The starting design is a nanobody that sits against its target, a DUF7662 domain-containing protein from Alphaproteobacteria, using all three CDRs. Structures and outcomes here are computed rather than measured, so read every effect on binding as a prediction.

Target sequence: MSKYDPLRRFLRRRGTKDVLLTFNEIERIIGGFLPKAAEAPGWWSNTQSPERNRIQSAAWLDAGYHAEPCKERERIRFRQNIDPK

Starting nanobody: QVQLVESGGGSVQAGGSLRLSCAASGSGFSITIMGWYRQAPGKQRELVAAIARNGDTKYADFVKGRFTISRDNAKNTVYLQMNSLKPEDTAVYYCKALVVNVANREVFYDYWGQGTQVTVSS

Here is the predicted structure of the unmutated complex.
């Protein structure tokens, strides 16, 4: 449904605790372009709000991941939401 | 097994227009993003414009509204309408297609055309 559904499917199929993707890799996965706003770390927020458009975060959250922008530019780490033992 | 066939290049005077076409053919793949890159002698290949299946576009800053990319998904064809051409637009223009293997959607391939020469004279 969402343009980010391919990212959700990709992360769900991976099933690993830690997935590292560049913006280019994410664009290849979704078959489209990230918006300019994605350059800001806040765009990758894991917080859901009824007042905000969260279609991108729904993709990785529904797949069971949190997004974490890396200190390297244009690179995102997706971590599974499973608590450490 | 995707082939890209470019056409529409040639010589034109500054201020003129050209329309590039790139038709993709092949089977077993889904074509997601198509676009145009260019390379002038002694320079690195650079993005000109790209278009996703849903019609979203991306343009290089140097385009400044002079070029328009479009696609016909039914024909797997991308077009680049180039207006207000300048001598600095002289380059070989390459079509690029990003494809996904329909049997394994984690497998991506970049395919490139052979290039078509665009020459803009003063």
């Amino acid at each position: 449904m969402s343009k980010y559904d391919p990212l959700r499917r990709f992360l769900r199929r991976r099933g690993t605790k830690d997935v590292l993707l560049t913006f280019n890799e994410i664009e290849r996965i979704i078959g489209g372009f990230l918006p300019k706003a994605a350059e800001a770390p806040g765009w990758w927020s894991n917080t859901q709000s009824p007042e905000r458009n969260r279609i991108q975060s729904a993709a990785w959250l529904d797949a069971g991941y949190h997004a974490e922008p890396c200190k390297e530019r244009e690179r995102i780490r997706f971590r599974q939401n499973i608590d450490p033992k | 097994q995707v082939q890209l066939v470019e056409s529409g290049g040639g010589s034109v005077q500054a201020g003129g227009s050209l329309r590039l076409s790139c038709a993709a053919s092949g089977s077993g793949f889904s074509i997601t993003i198509m676009g145009w890159y260019r390379q002038a002698p002694g320079k690195q290949r650079e993005l000109v414009a790209a278009i996703a299946r849903n019609g979203d576009t991306k343009y290089a800053d140097f385009v400044k509204g002079r070029f328009t990319i479009s696609r016909d998904n039914a024909k797997n064809t991308v077009y680049l309408q180039m207006n207000s051409l300048k001598p600095e637009d002289t380059a070989v223009y390459y079509c690029k297609a990003l494809v996904v293997n329909v049997a394994n959607r984690e497998v991506f391939y970049d395919y490139w055309g052979q290039g078509t020469q665009v020459t803009v004279s003063s």

Numbering is sequential along each chain and follows no antibody scheme. The binder's CDR1 and CDR2 cover a target loop made of G31, G32 and F33, while its D56 and K58 form salt bridges with target K3 and E27. CDR3 lies against the target's helical residues F10, R13, R28 and I29, with binder D110 pairing with R28. The starting design is the first running best.

In round 1, a quick pass on A50Y predicts much weaker binding. The binder's small CDR2 alanine rests against target F33, and with tyrosine the model cannot place the binder reliably. The likely reason is that a large ring has no room there.

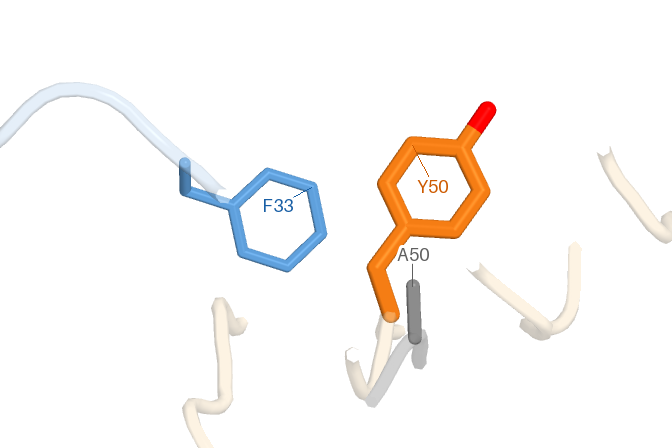
A50Y beside target F33, with the old side chain in gray, the new one in orange and target residues in blue. Here and below, any dashes link polar atoms that lie close in one sampled model; a bond that most other predictions lack is treated as absent in the text.

With A52P+L98I+R105Y+E106G in round 2, predicted binding comes out far weaker than for the running best. No reliable binding position emerges. The edits alter light CDR2 contact with the target loop and CDR3 contacts with target F10, R13 and R28, so blame cannot be assigned to any one.

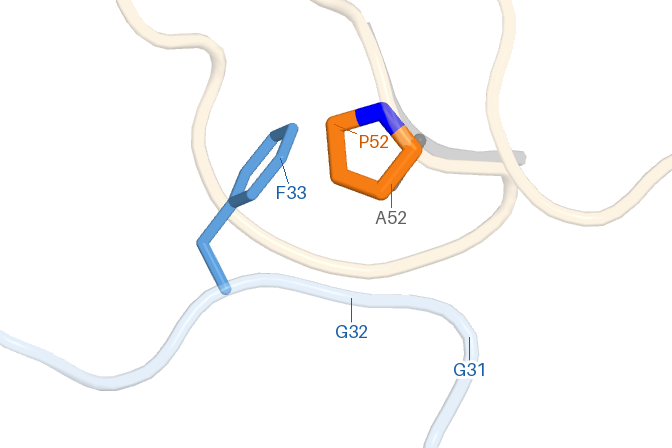
A52P near target G31, G32 and F33, with the variant laid onto the earlier design's pose.

Round 3's binder carries Y109S and is predicted to underperform the running best. The CDR3 tyrosine only grazes target R28, yet with serine the binder's placement becomes uncertain. So light a contact does not explain the loss.

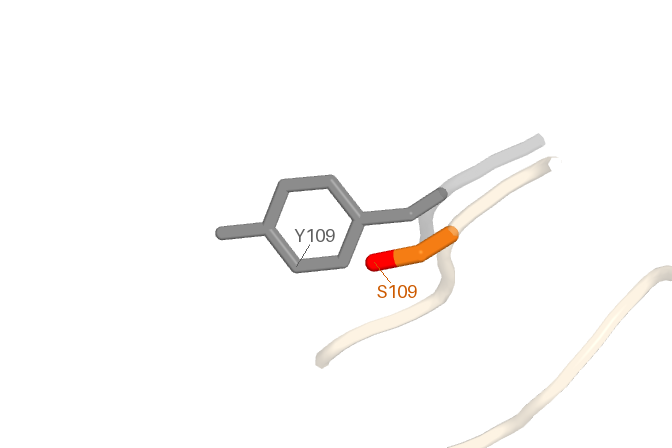
Y109S, with no target residue close enough to be drawn.

The binder with L98G, in round 4, is a far stronger predicted hit and becomes the running best. The CDR3 leucine leans on target R28, whereas glycine hardly reaches it. Binder T32 now meets R28 and hydrogen-bonds to its backbone, and binder I33 trades target G31 and G32 for E27, though binder A50 loses touch with F33. Removing bulk probably lets the binder settle better around R28.

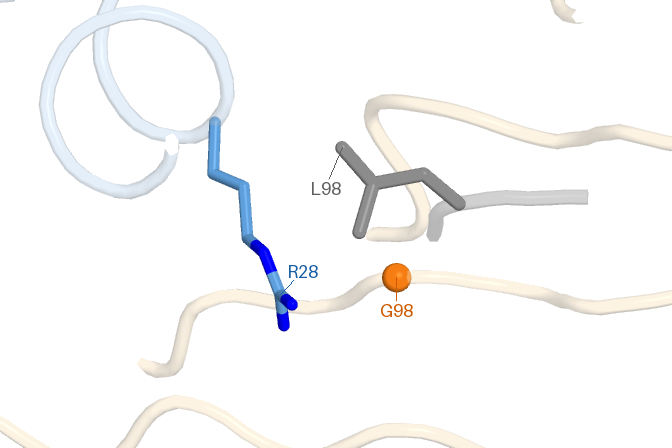
L98G next to target R28.

Summed up in a word, the prediction for round 5's T32I+V99T+R105P+Y109P is better, and all four edits carry forward. In CDR1, I32 gives up threonine's hydrogen bond but stays against target R28 and G31. In CDR3, T99 and the unedited F108 gain backbone hydrogen bonds to R28, and P109 keeps the one tyrosine made. P105 just brushes target F10. The prolines may steady the loop, but no edit is tested alone.

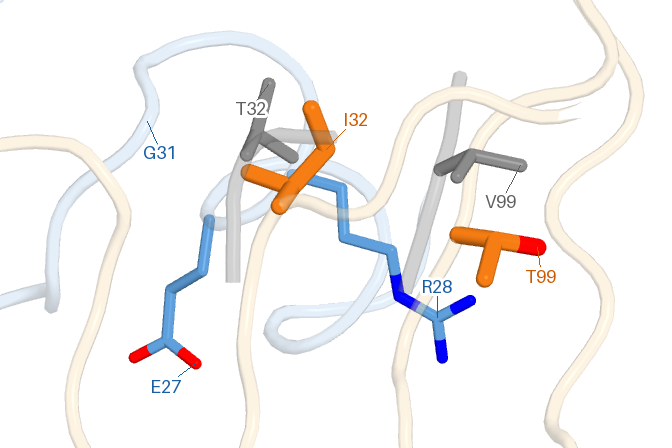
T32I and V99T with target E27, R28 and G31.

Model output for D56I+F108I in round 6 is severely impaired binding. Isoleucine at CDR2 position 56 can make neither the salt bridge to target K3 nor the hydrogen bond to the backbone of F33. The smaller I108 keeps target F10, E25 and I29 but loses side-chain packing with R28. Binder N54 also lets go of target G31, and a new salt bridge from binder D61 to target K36 evidently cannot compensate.

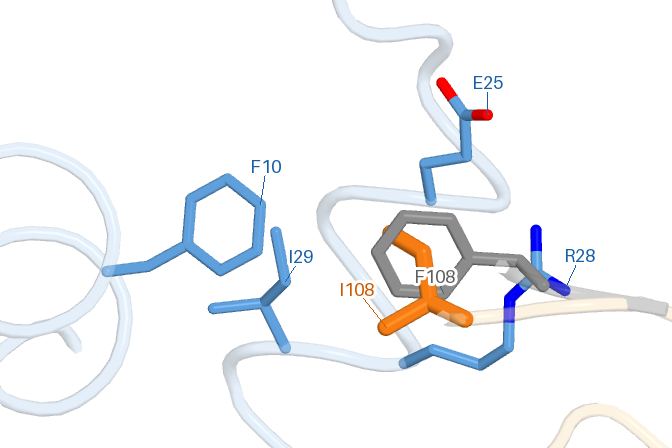
F108I among target F10, E25, R28 and I29.

A quick pass on A52T+T99D in round 7 suggests a large drop in binding. D99 preserves the backbone bond to target R28, and T52 adds a hydrogen bond to the backbone of target G31. However, binder N54 loses its own bond to G31, and binder D56 loses target K3. The larger residue at 52 may push its CDR2 neighbors out of place.

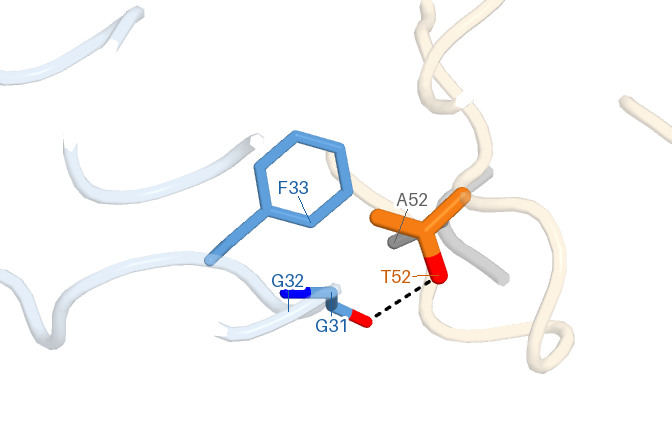
A52T against target G31, G32 and F33.

With V100I in round 8, computed binding comes out far weaker than for the running best. The CDR3 valine is only at the edge of target R28, but one extra carbon leaves the model without a dependable pose. The contacts offer no explanation.

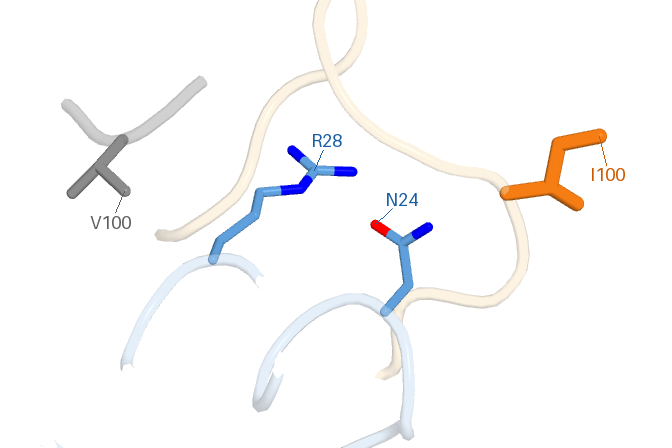
V100I near target N24 and R28, with the variant laid onto the earlier design's pose.

The round 9 binder, carrying I32L+I33N+V100L+D110H, underperforms the running best in the model. The pose shifts, and N33 and L100 find hydrogen bonds to target E27 and N24. Meanwhile, the snug CDR1 contacts with the target fade, H110 loses the salt bridge to R28, and binder D56 loses K3. The new bonds appear to be a poor trade.

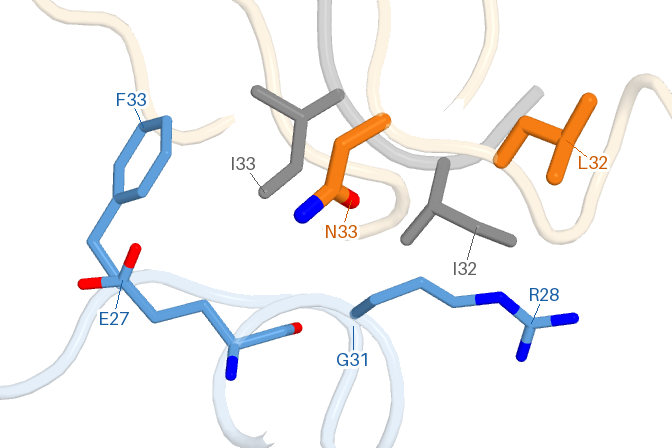
I33N and I32L with target E27, R28, G31 and F33.

In round 10, the binder with I51L+A52G+N54E+T57S is a weaker predicted hit. Binder positions 51 and 57 only skim target F33 before and after. G52 lacks alanine's fit against target G32 and F33, and E54 loses the backbone bond to G31, which binder R53 takes over. The bridge to target K3 also breaks, suggesting a looser CDR2.

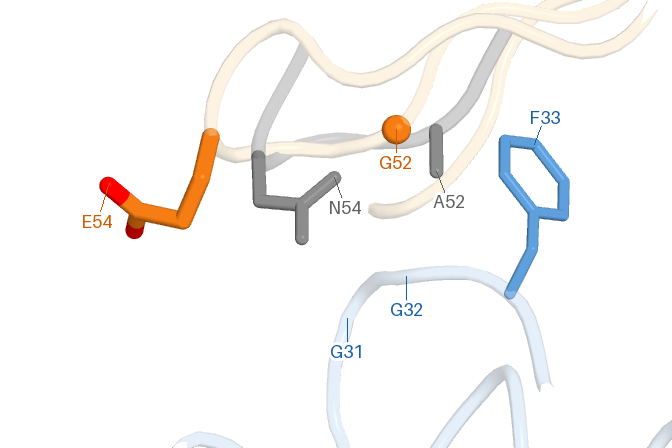
A52G and N54E beside target G31, G32 and F33.

The one-word forecast for I33W+E106W in round 11 is worse. W33 keeps target F33 but loses E27. In CDR3, W106 keeps target F10 but gives up the glutamate's salt bridge to R14. Both rings add bulk without adding partners, and a neutral side chain probably suits this arginine-rich patch less well than an acid.

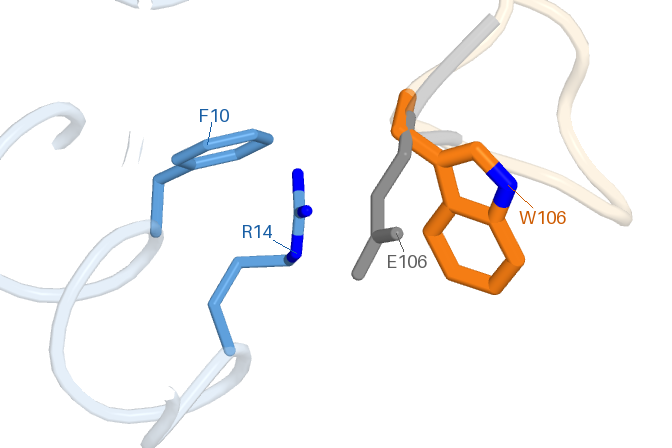
E106W with target F10 and R14.

For round 12's I33Q+A52N, the model reports greatly impaired binding. Q33 keeps isoleucine's contacts and adds a hydrogen bond to the backbone of target E27, with which binder K58 also pairs. But N52 loses target G32, and the binder's N54 and D56 lose their links to G31 and K3. The echo of round 7 points toward crowding at position 52.

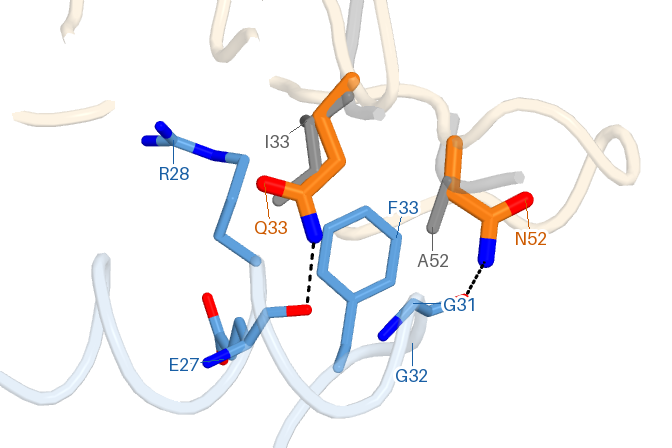
I33Q and A52N with target E27, R28, G31, G32 and F33.

In round 13, a quick pass on F29S+E106D predicts stronger binding, making this the running best. Binder position 29, in CDR1, has no lasting target contact with either residue. The shorter D106 leaves target F10 and forms salt bridges with both R13 and R14, where glutamate pairs only with R14. Binder P105 also settles against R13. The double pairing is a plausible cause, though F29S could contribute indirectly.

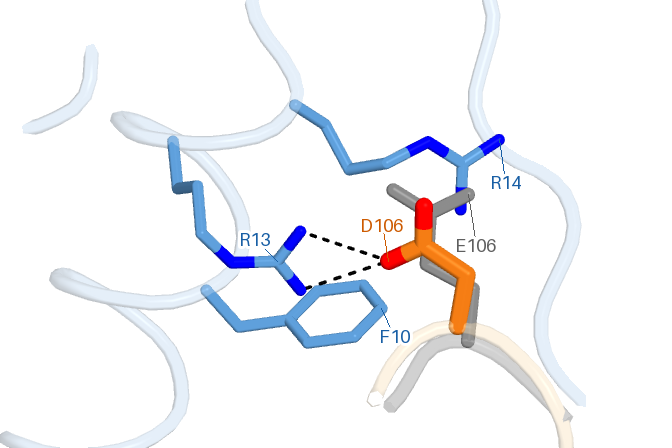
E106D with target F10, R13 and R14.

With D56Y+D110Y in round 14, modeled binding comes out far weaker. Y56 loses the bridge to target K3 and the bond to the backbone of F33. Y110 lies against target N24 and R28 and hydrogen-bonds to both, but forfeits the salt bridge to R28. Neutral rings seem poor substitutes for two acids facing positive charges.

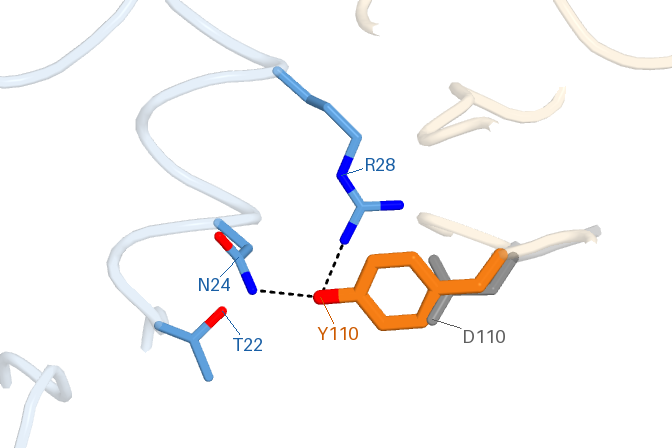
D110Y near target T22, N24 and R28.

Carrying I31V+R53I+T99P+P105R, the round 15 binder is expected to underperform the running best. V31 stays clear of the target, and I53 gains contact with target G31. P99, which has no backbone NH to donate, loses the hydrogen bond to target R28. R105 gives up proline's fit against target R13 and brings a like charge near it. Either CDR3 change could be responsible.

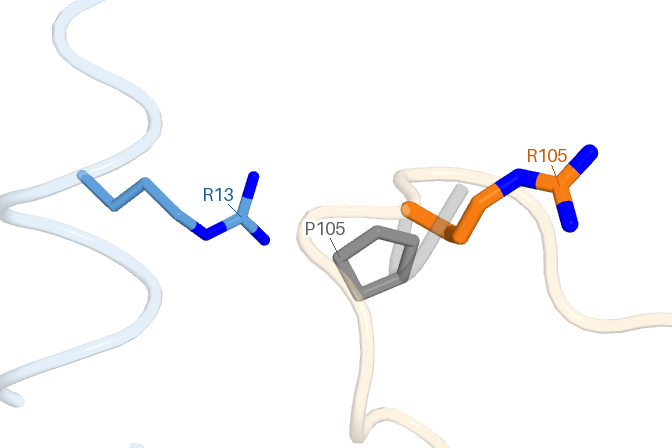
P105R beside target R13.

The binder with I33M+D56E+G98L+F108L, in round 16, is a far weaker predicted hit. M33 trades target R28 for G32. E56 keeps its charge yet misses target K3, so length probably matters too. L108 no longer reaches target F10 or I29, and L98 restores the bulk against R28 whose removal helped in round 4.

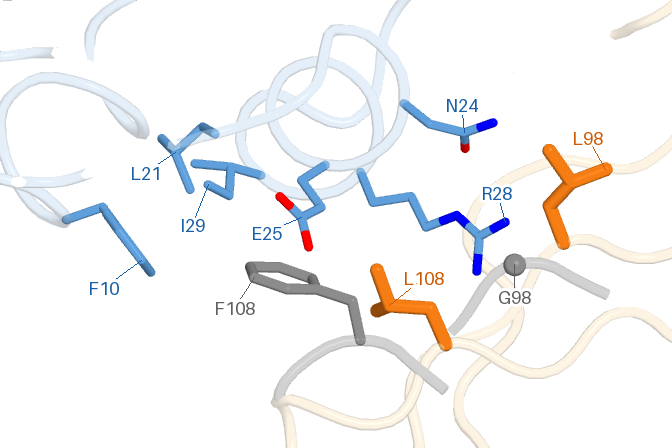
F108L and G98L with target F10, E25, R28 and I29.

In a word, the prediction for V100I+N101G in round 17 is neutral, and the running best stays. I100 now rests against target R28, while binder position 101 remains out of contact. V100I alone fared badly in round 8, so context seems to matter, whether through the neighboring glycine or the round 13 edits.

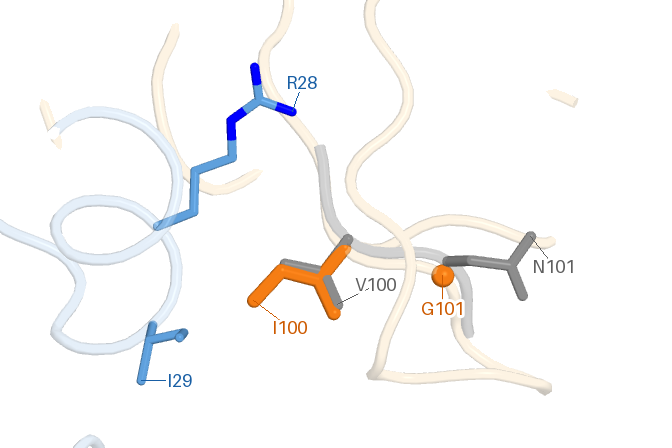
V100I and N101G near target R28 and I29.

Model output for R53L+N101G in round 18 is essentially unaltered binding, and neither edit is kept. L53 grazes target G31 just as the arginine does, and G101 makes no steady contact. Binder V100 gains contact with target R28, to no evident benefit.

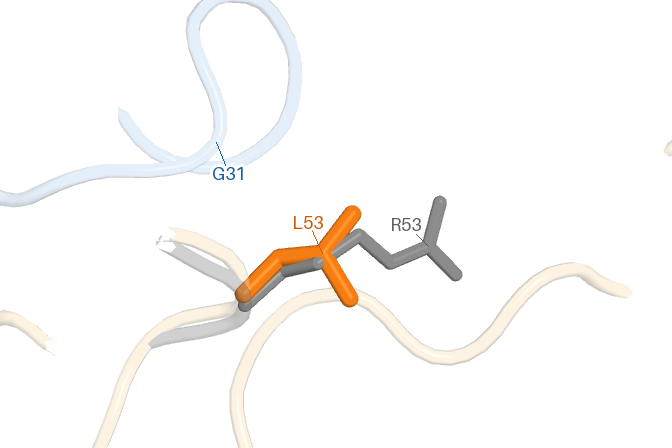
R53L beside target G31.

The best design overall is the one from round 13, carrying F29S+T32I+L98G+V99T+R105P+E106D+Y109P. It is predicted to bind far better than the start, with a confidently modeled interface.

Final nanobody: QVQLVESGGGSVQAGGSLRLSCAASGSGSSIIIMGWYRQAPGKQRELVAAIARNGDTKYADFVKGRFTISRDNAKNTVYLQMNSLKPEDTAVYYCKAGTVNVANPDVFPDYWGQGTQVTVSS

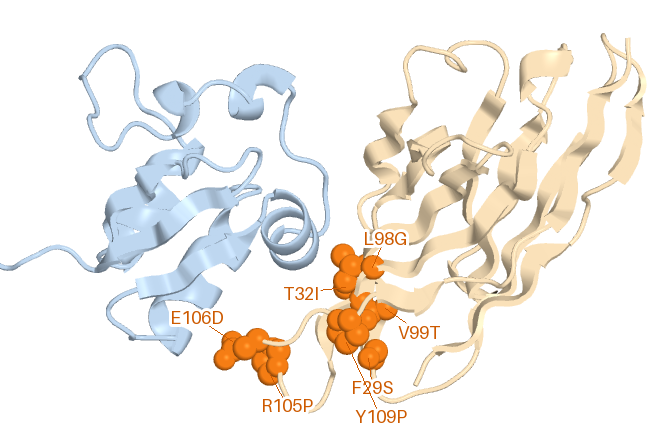
The final complex, with the target in pale blue, the binder in pale orange and side chains that differ from the start as orange spheres.

The predictions favor a binder built around target R28, with glycine at binder position 98 to leave room, backbone hydrogen bonds from 99, 108 and 109, and a salt bridge from D110. They favor phenylalanine at 108, spanning target F10, E25, R28 and I29. Short acids suit the other positive sites, with binder D56 facing target K3, and D106 facing R13 and R14 alongside P105. Over target E27 to F33, the preferred binder has isoleucines at 32 and 33, alanines at 50 and 52, and N54 bonded to the backbone of G31.

Most of these preferences come from grouped edits, and the clearest single-edit evidence argues against bulk at binder positions 50 and 98. The predictions also discourage replacing A52, shrinking F108, and trading the salt bridges for neutral contacts or extra hydrogen bonds.